Client: The target is the autoproteolytic subunit of translesion error-prone DNA polymerase V from Cytophagales. The site spans several strands, nearby loops and a short helix, and the binder is an antibody Fv.

Target: MTDTYKISLPLYTCPVMAGFPSPADDYVELELNLNEYLIQNPAATFCVRVKGNSMEGANIKAGDILLVDRSKPAVSGSVVVAVLEGEFTVKRLAWTEKGTYLIPEHPGYEPIYIPEDSEFQIWGVVTYTIHKQ

Starting Fv: VH: QITLKESGPTLVKPTQTLTLTCSFSGFLLAKRADVVGWIRQPPGKALEWLALILPNDQTSHTTSLKTRLTISKDTSKNQVVLTMTNMDPVDTATYYCARLLPGISASKKNKEIWGQGTTVTVSS VL: ELVLTQPPSVSAAPGQKVTISCSGSSSLMESAFISWYQQLPGTAPKLLIYDNNKRPSGIPDRFSGSKSGTSATLGITGLQTGDEADYYCGTFLQRSFSLVFGGGTELTVL

Computed backbone of the complex, before any changes:
């Protein structure tokens, strides 16, 4: 019943060619279990689907899936999934001398100031973006 | 001041469908998509979570009752609605709605709010 | 399998300190943020502690919370007869967007 989550995939790299023919090397670096690779804390990890384009400068596009880990401490510069006054948002967190801001990664959007008396919750830190080509 | 109030029938017969309404005062659901959940408590027993609705309108339900529960939001009436089908005497309980802040609070404000509860008896 | 376990009851005399435990598996508790609720007889639950150790406005500092290892603890000092109630721990599970409550602890003040 749990074996479907233990699929391992070979991870290959290309050899570096120094301008001479080289003997063929074994390109397999490791066997990769994507669940184990991507999910550090399964109980604390969830996924969200991205709507909108405010984070395109961070290579987060509409339709992408974000892996979000609530056990990771948010720090200044973290991309977070947050709720501000009842609205979900995905933004970069910034703690500055002037206060706390949520920073979009898109020139068409302005930073959002977070007042001390607002209801501001971090649901988790974004660890990976899954982008389908 | 934000308040929540549960309303609905206090007596339901077995097999009937229960519909409970959580009415919000002090803000508009159309302007704030808070996390809202339903929790019940059978007489003399522990709290049992039933369902919730997220700010993005995604829902979740306790696994054992998933096929019997529906939660929805009616912003025009400023309400969240729980529907539970095929009621049975074991479903007799006090039903609470709550406005939940389940993330990690990054400011100094956290105001989780529960309604007073409504008691539903399921009996022939 | 994701269960929060509390003792069914605890008791202490007025003025004393009592602690109420909330335990679970290491996978649940390692990343959990625990809330504590007080339920006085005939009333709705009231949030006492959130994010393991933070108090909402209006909750006196004689209520405290902590989390260590596989266990979280609610502490109540200076017990009063009005503290006689049921106490629940709870947590939100991001993985399933669900809530888990402990079975509750009945506090008697003798």

Consultant: Every structure and outcome here is a structure prediction model's plausible guess, and none is a measurement. Numbering runs sequentially along each chain. Initially, CDR-H3 lies along target S118 to W123, the other VH loops reach target E85, G86 and F88, and VL faces the patch around target A43, F46 and R70.

Client: Step 1 combines VH P55W and G103L. The proline rests on target F88, and the glycine backbone hydrogen-bonds to target Q121. What happens?

Consultant: The pair is predicted to be very harmful, leaving no reliable pose. Both mutations add bulk and change backbone flexibility, so either could be responsible.

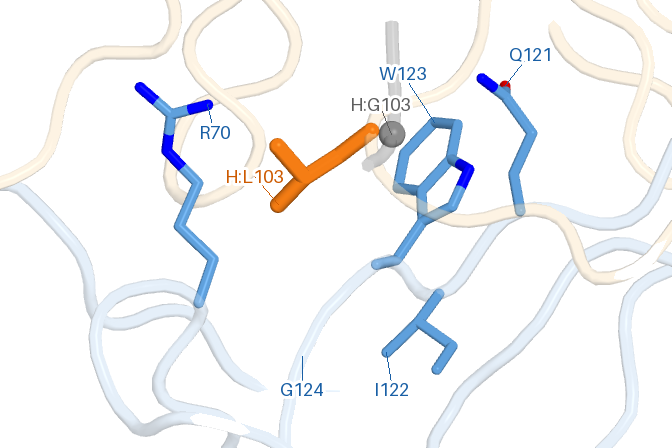
VH G103L laid onto the parent's pose near target Q121, I122 and W123, with the old side chain gray, the new one orange and target residues blue. Here and below, any dashes link polar atoms that lie close in one sampled model; the description keeps to bonds found in a majority of the models.

Client: Step 2 is VL Q94H, in CDR-L3. The glutamine lies against target F46 and R70 and hydrogen-bonds to the latter.

Consultant: The modelled interface deteriorates, and the Fv's placement becomes uncertain. Perhaps a small polar ring is a poor match for this partly hydrophobic patch.

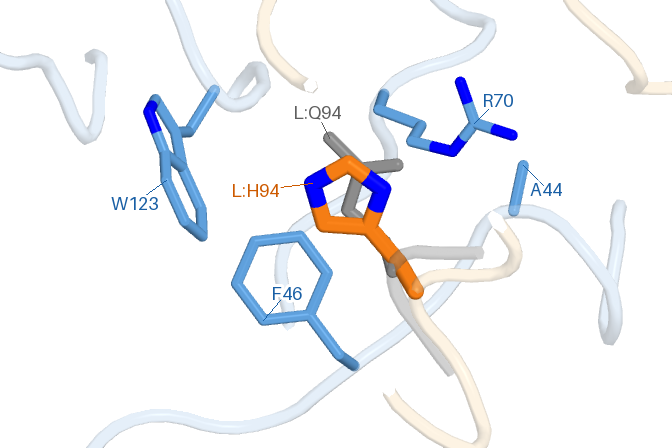
VL Q94H beside target A44, F46, R70 and W123.

Client: And step 3, VH A33P? This CDR-H1 alanine shares a backbone hydrogen bond with target G86.

Consultant: It is predicted to be severely harmful, with no dependable pose. Proline lacks an amide hydrogen and restricts the backbone, which probably disrupts how this loop meets the target.

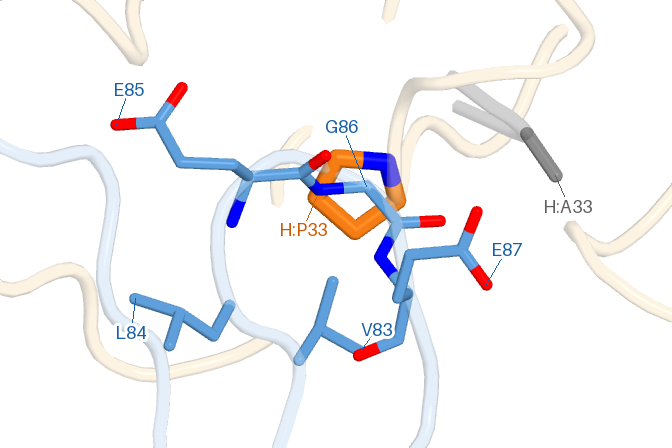
VH A33P laid onto the parent's pose near target V83, E85 and G86.

Client: Step 4 is VH S105K, replacing a CDR-H3 serine that hydrogen-bonds to target Q121.

Consultant: The modelled interface deteriorates sharply, and no trustworthy contacts remain to inspect. A long, charged side chain may not fit so near the target strand.

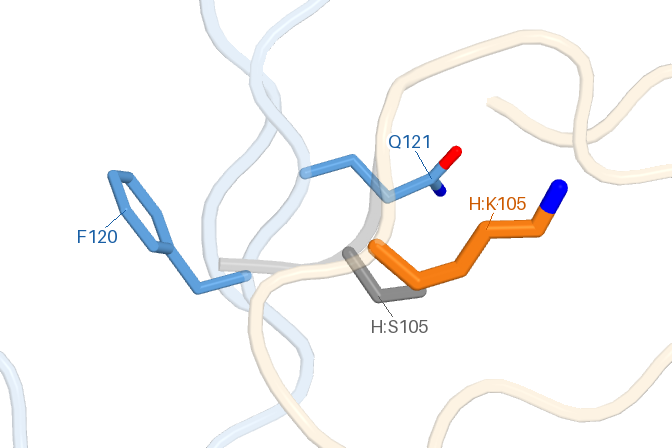
VH S105K beside target F120 and Q121.

Client: What about step 5, VL R95L? The arginine leans on target P42 and A43 in the helix.

Consultant: That is predicted to be very harmful, so the starting design remains the parent sequence. The pose is too uncertain for contacts to explain why.

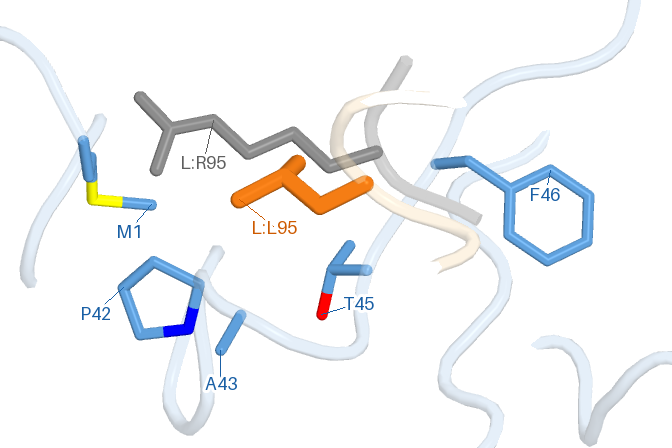
VL R95L near target P42, A43, T45 and F46.

Client: Step 6, VL Q94F, returns to the glutamine touching target F46 and R70.

Consultant: The modelled interface improves, and this becomes the parent sequence. Phenylalanine keeps both neighbors and adds target W123, so aromatic packing seems to outweigh the lost hydrogen bond. Nearby contacts rearrange: VH P55 reaches target W123 while VH L54, VL F92 and VL F97 leave it.

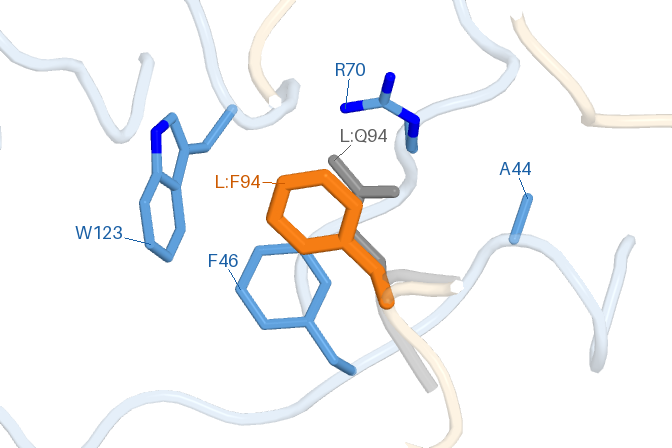
VL Q94F among target A44, F46, R70 and W123.

Client: Step 7 is VH S107D. The serine hydrogen-bonds to the backbone of target S118.

Consultant: It is predicted to be harmless, but is not kept. Aspartate finds no lasting partner, and VH A106 lets go of target F120. A new bond from VH K109 to the backbone of target E116 may compensate.

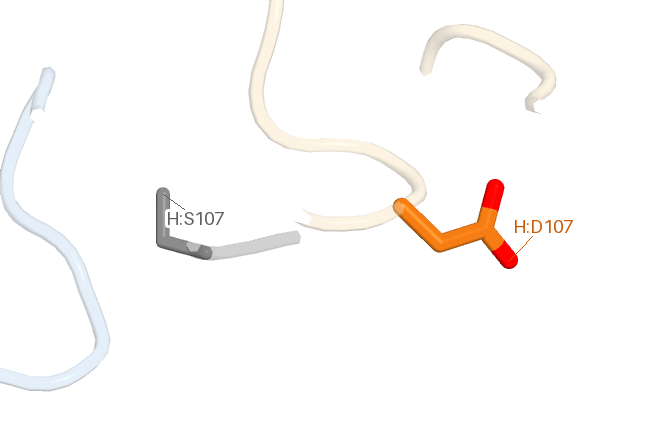
VH S107D, with the parent binder laid onto the variant's pose.

Client: In step 8, VH P102E replaces a proline that sits against target W123 and bonds through its backbone to target R70.

Consultant: The modelled interface deteriorates badly, and no convincing pose emerges. Glutamate probably loosens the loop while putting charge against an aromatic surface.

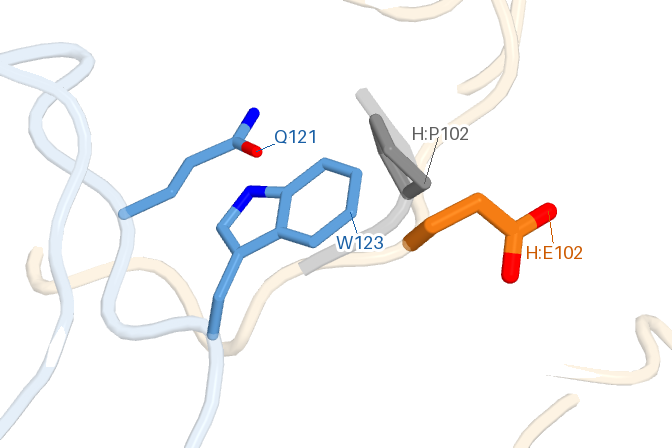
VH P102E beside target Q121 and W123.

Client: Step 9 is VH S105A. In the current parent sequence, that serine only grazes target F120 and Q121.

Consultant: The modelled interface is essentially unchanged, and serine stays. Alanine brushes the same residues. The hydroxyl looks dispensable, suggesting that lysine's trouble is size or charge.

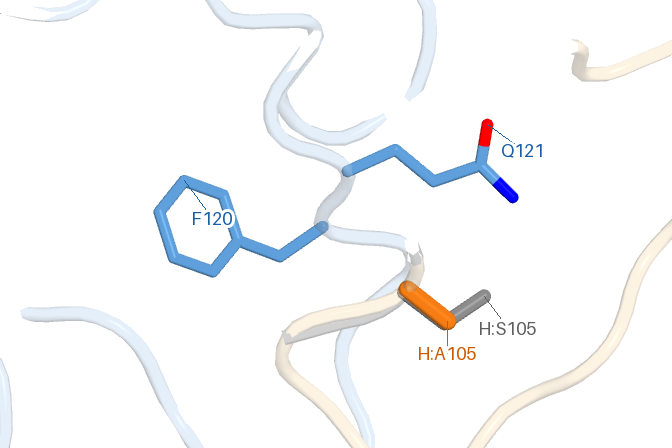
VH S105A beside target F120 and Q121.

Client: How does step 10, VL R95I, fare? The arginine now contacts just target A43.

Consultant: It is predicted to be very helpful and is carried forward. The pose shifts, with isoleucine against target P42 and its backbone paired with that of target T45. VH A33 trades its bond to target G86 for one to Q121. Since leucine fares badly here, branching near the backbone may favor an extended conformation suited to pairing. However, this parent sequence also has VL F94, so the comparison is imperfect.

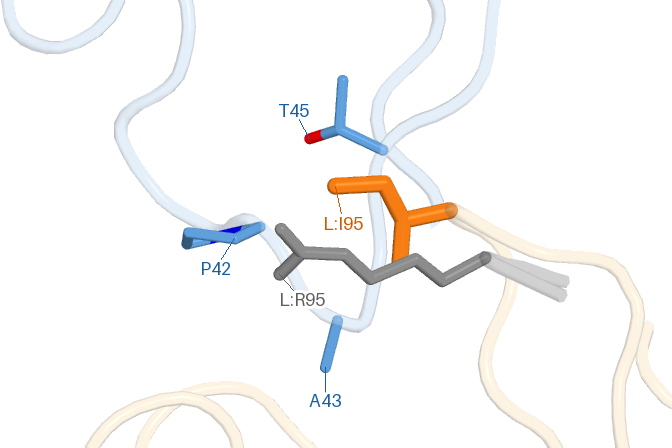
VL R95I beside target P42, A43 and T45.

Client: Step 11 is VH D34A, at an aspartate that just skims target Q121.

Consultant: That is predicted to be harmless, and the parent sequence stands. Alanine makes no persistent contact, so the aspartate presumably contributes little.

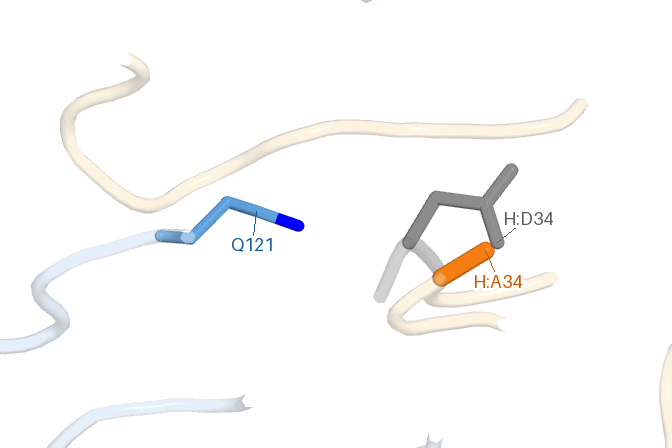
VH D34A near target Q121.

Client: Step 12 pairs VH G103Y with VL F94Y. The glycine backbone bonds to target Q121. The phenylalanine contacts target A44, F46, R70 and W123, with a backbone bond to A43.

Consultant: Together they are predicted to be harmful. VH Y103 lies on target Q121 and W123 without the glycine's bond, and VH P102 loses its bond to target R70. VL Y94 gains a bond to target R70 but leaves W123. Crowding in CDR-H3 is plausible, though neither mutation is tested alone.

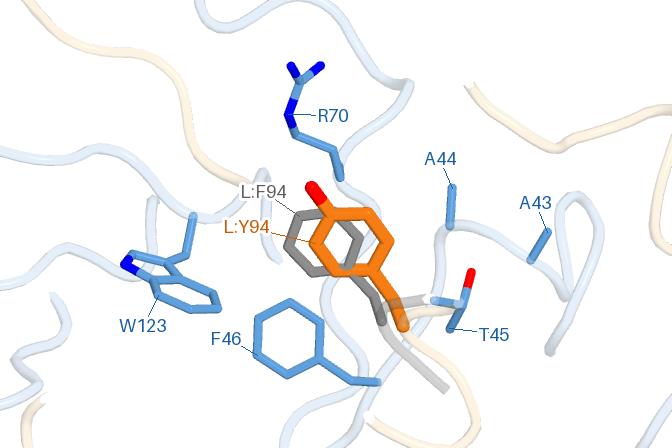
VL F94Y among target A43, F46, R70 and W123.

Client: Step 13 is VL F33W, in CDR-L1, where phenylalanine covers target R70 and S71.

Consultant: The modelled interface deteriorates greatly. Tryptophan retains only target R70, and the pose shifts, separating VH P55 from target V83 and VH N56 from target F88. The larger ring may tilt the Fv.

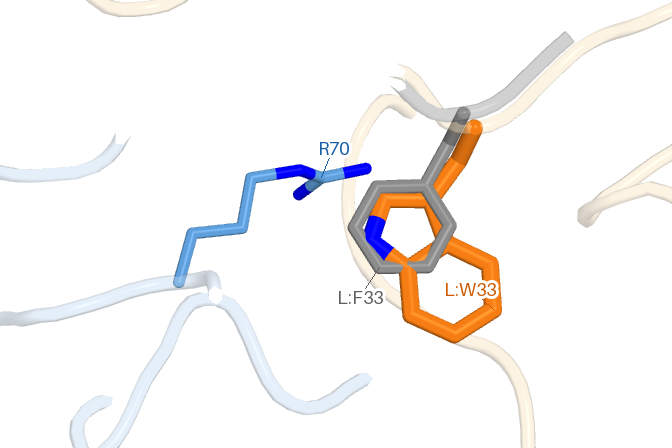
VL F33W beside target R70, with the parent binder laid onto the variant's pose.

Client: Step 14 combines VH R99N and G103S. The arginine forms a salt bridge with target E119, and the glycine has its bond to target Q121.

Consultant: This pair is predicted to be strongly harmful. Both interactions disappear, as does the backbone pairing of VH I104 with target I122. Lost charge complementarity, a displaced loop or both could account for it.

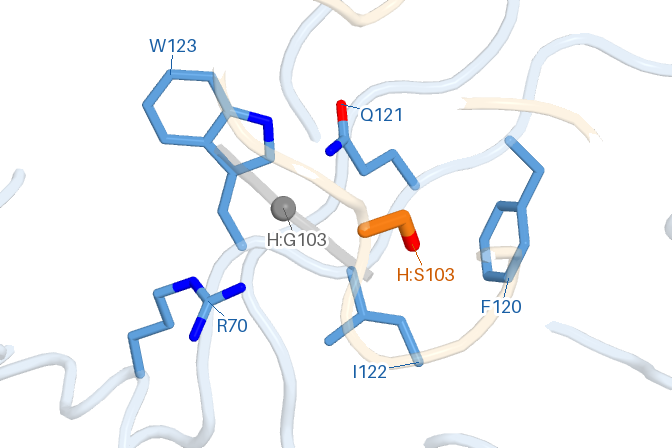
VH G103S near target F120, Q121, I122 and W123.

Client: And step 15, VH K31R? The lysine has only glancing contact with target E85, G86 and E119.

Consultant: The modelled interface holds level, so lysine stays. Arginine preserves the charge, and its bond to target G86 is between backbones, which may explain why the side chain swap matters little.

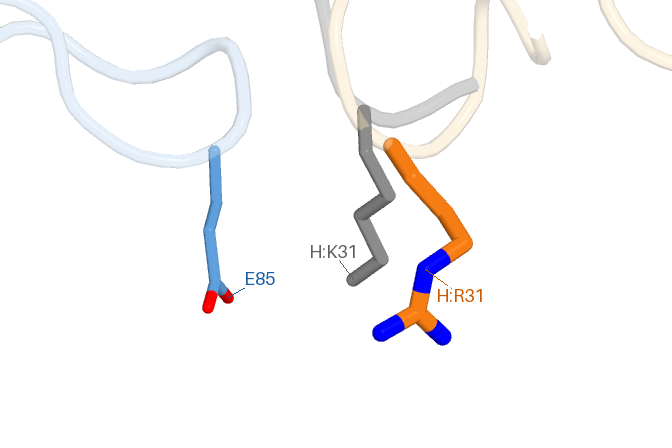
VH K31R near target E85.

Client: Step 16 brings VH R32S and A106I. The arginine has a backbone bond to target G86, while the alanine now has no stable contact.

Consultant: The combination is predicted to be helpful, and both join the parent sequence. Serine keeps the backbone bond, isoleucine reaches target W95 and F120, and VH A33 settles against target F120 and Q121. Added hydrophobic packing is a likely reason, but the credit cannot be divided.

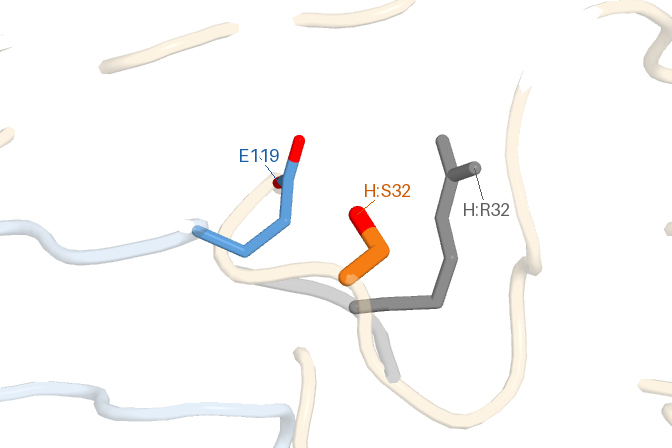
VH R32S near target E119.

Client: Step 17 is VH I106F, changing that isoleucine on target W95 and F120.

Consultant: It is predicted to be harmless, with no clear gain, so isoleucine remains. The ring also reaches target I122, but VH S32 and S105 lose their bonds to target G86 and Q121, possibly offsetting the extra packing.

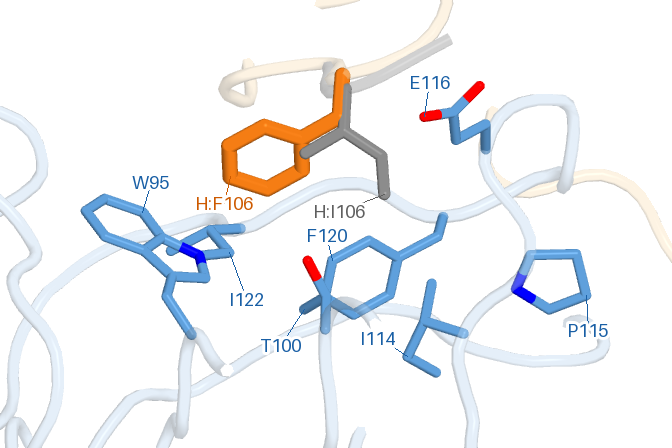
VH I106F among target W95, F120 and I122.

Client: Which variant ranks highest overall?

Consultant: The one from step 16, carrying VH R32S and A106I with VL Q94F and R95I. Its interface is confidently modelled and ranks far above the starting one.

Its sequence: VH: QITLKESGPTLVKPTQTLTLTCSFSGFLLAKSADVVGWIRQPPGKALEWLALILPNDQTSHTTSLKTRLTISKDTSKNQVVLTMTNMDPVDTATYYCARLLPGISISKKNKEIWGQGTTVTVSS VL: ELVLTQPPSVSAAPGQKVTISCSGSSSLMESAFISWYQQLPGTAPKLLIYDNNKRPSGIPDRFSGSKSGTSATLGITGLQTGDEADYYCGTFLFISFSLVFGGGTELTVL

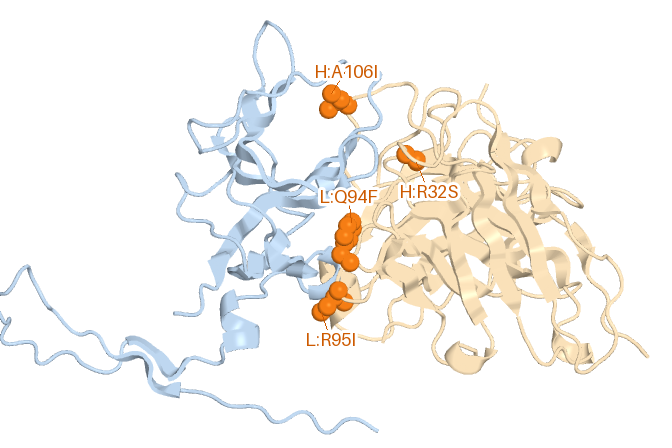
The whole final complex, with the target pale blue, the binder pale orange and side chains that differ from the start as orange spheres.

Client: So what does this target want from a binder?

Consultant: The predictions favor backbone pairing flanked by hydrophobic packing. In VL, that means phenylalanine at 94 against target F46, R70 and W123, isoleucine at 95 beside target P42 and T45, and phenylalanine at 33 over target R70 and S71.

In VH, they favor A33 near the target strand and P102 on target W123. Paired mutations give less direct support for R99 opposite target E119, P55 on target F88, glycine at 103, and S32 together with a hydrophobic residue at 106, facing target W95 and F120. VH 105 suits something small, while VH 31, 34 and 107 tolerate the substitutions tried.

They argue against proline at VH 33, glutamate at VH 102, lysine at VH 105, tryptophan at VL 33, histidine at VL 94 and, at least in the starting design, leucine at VL 95.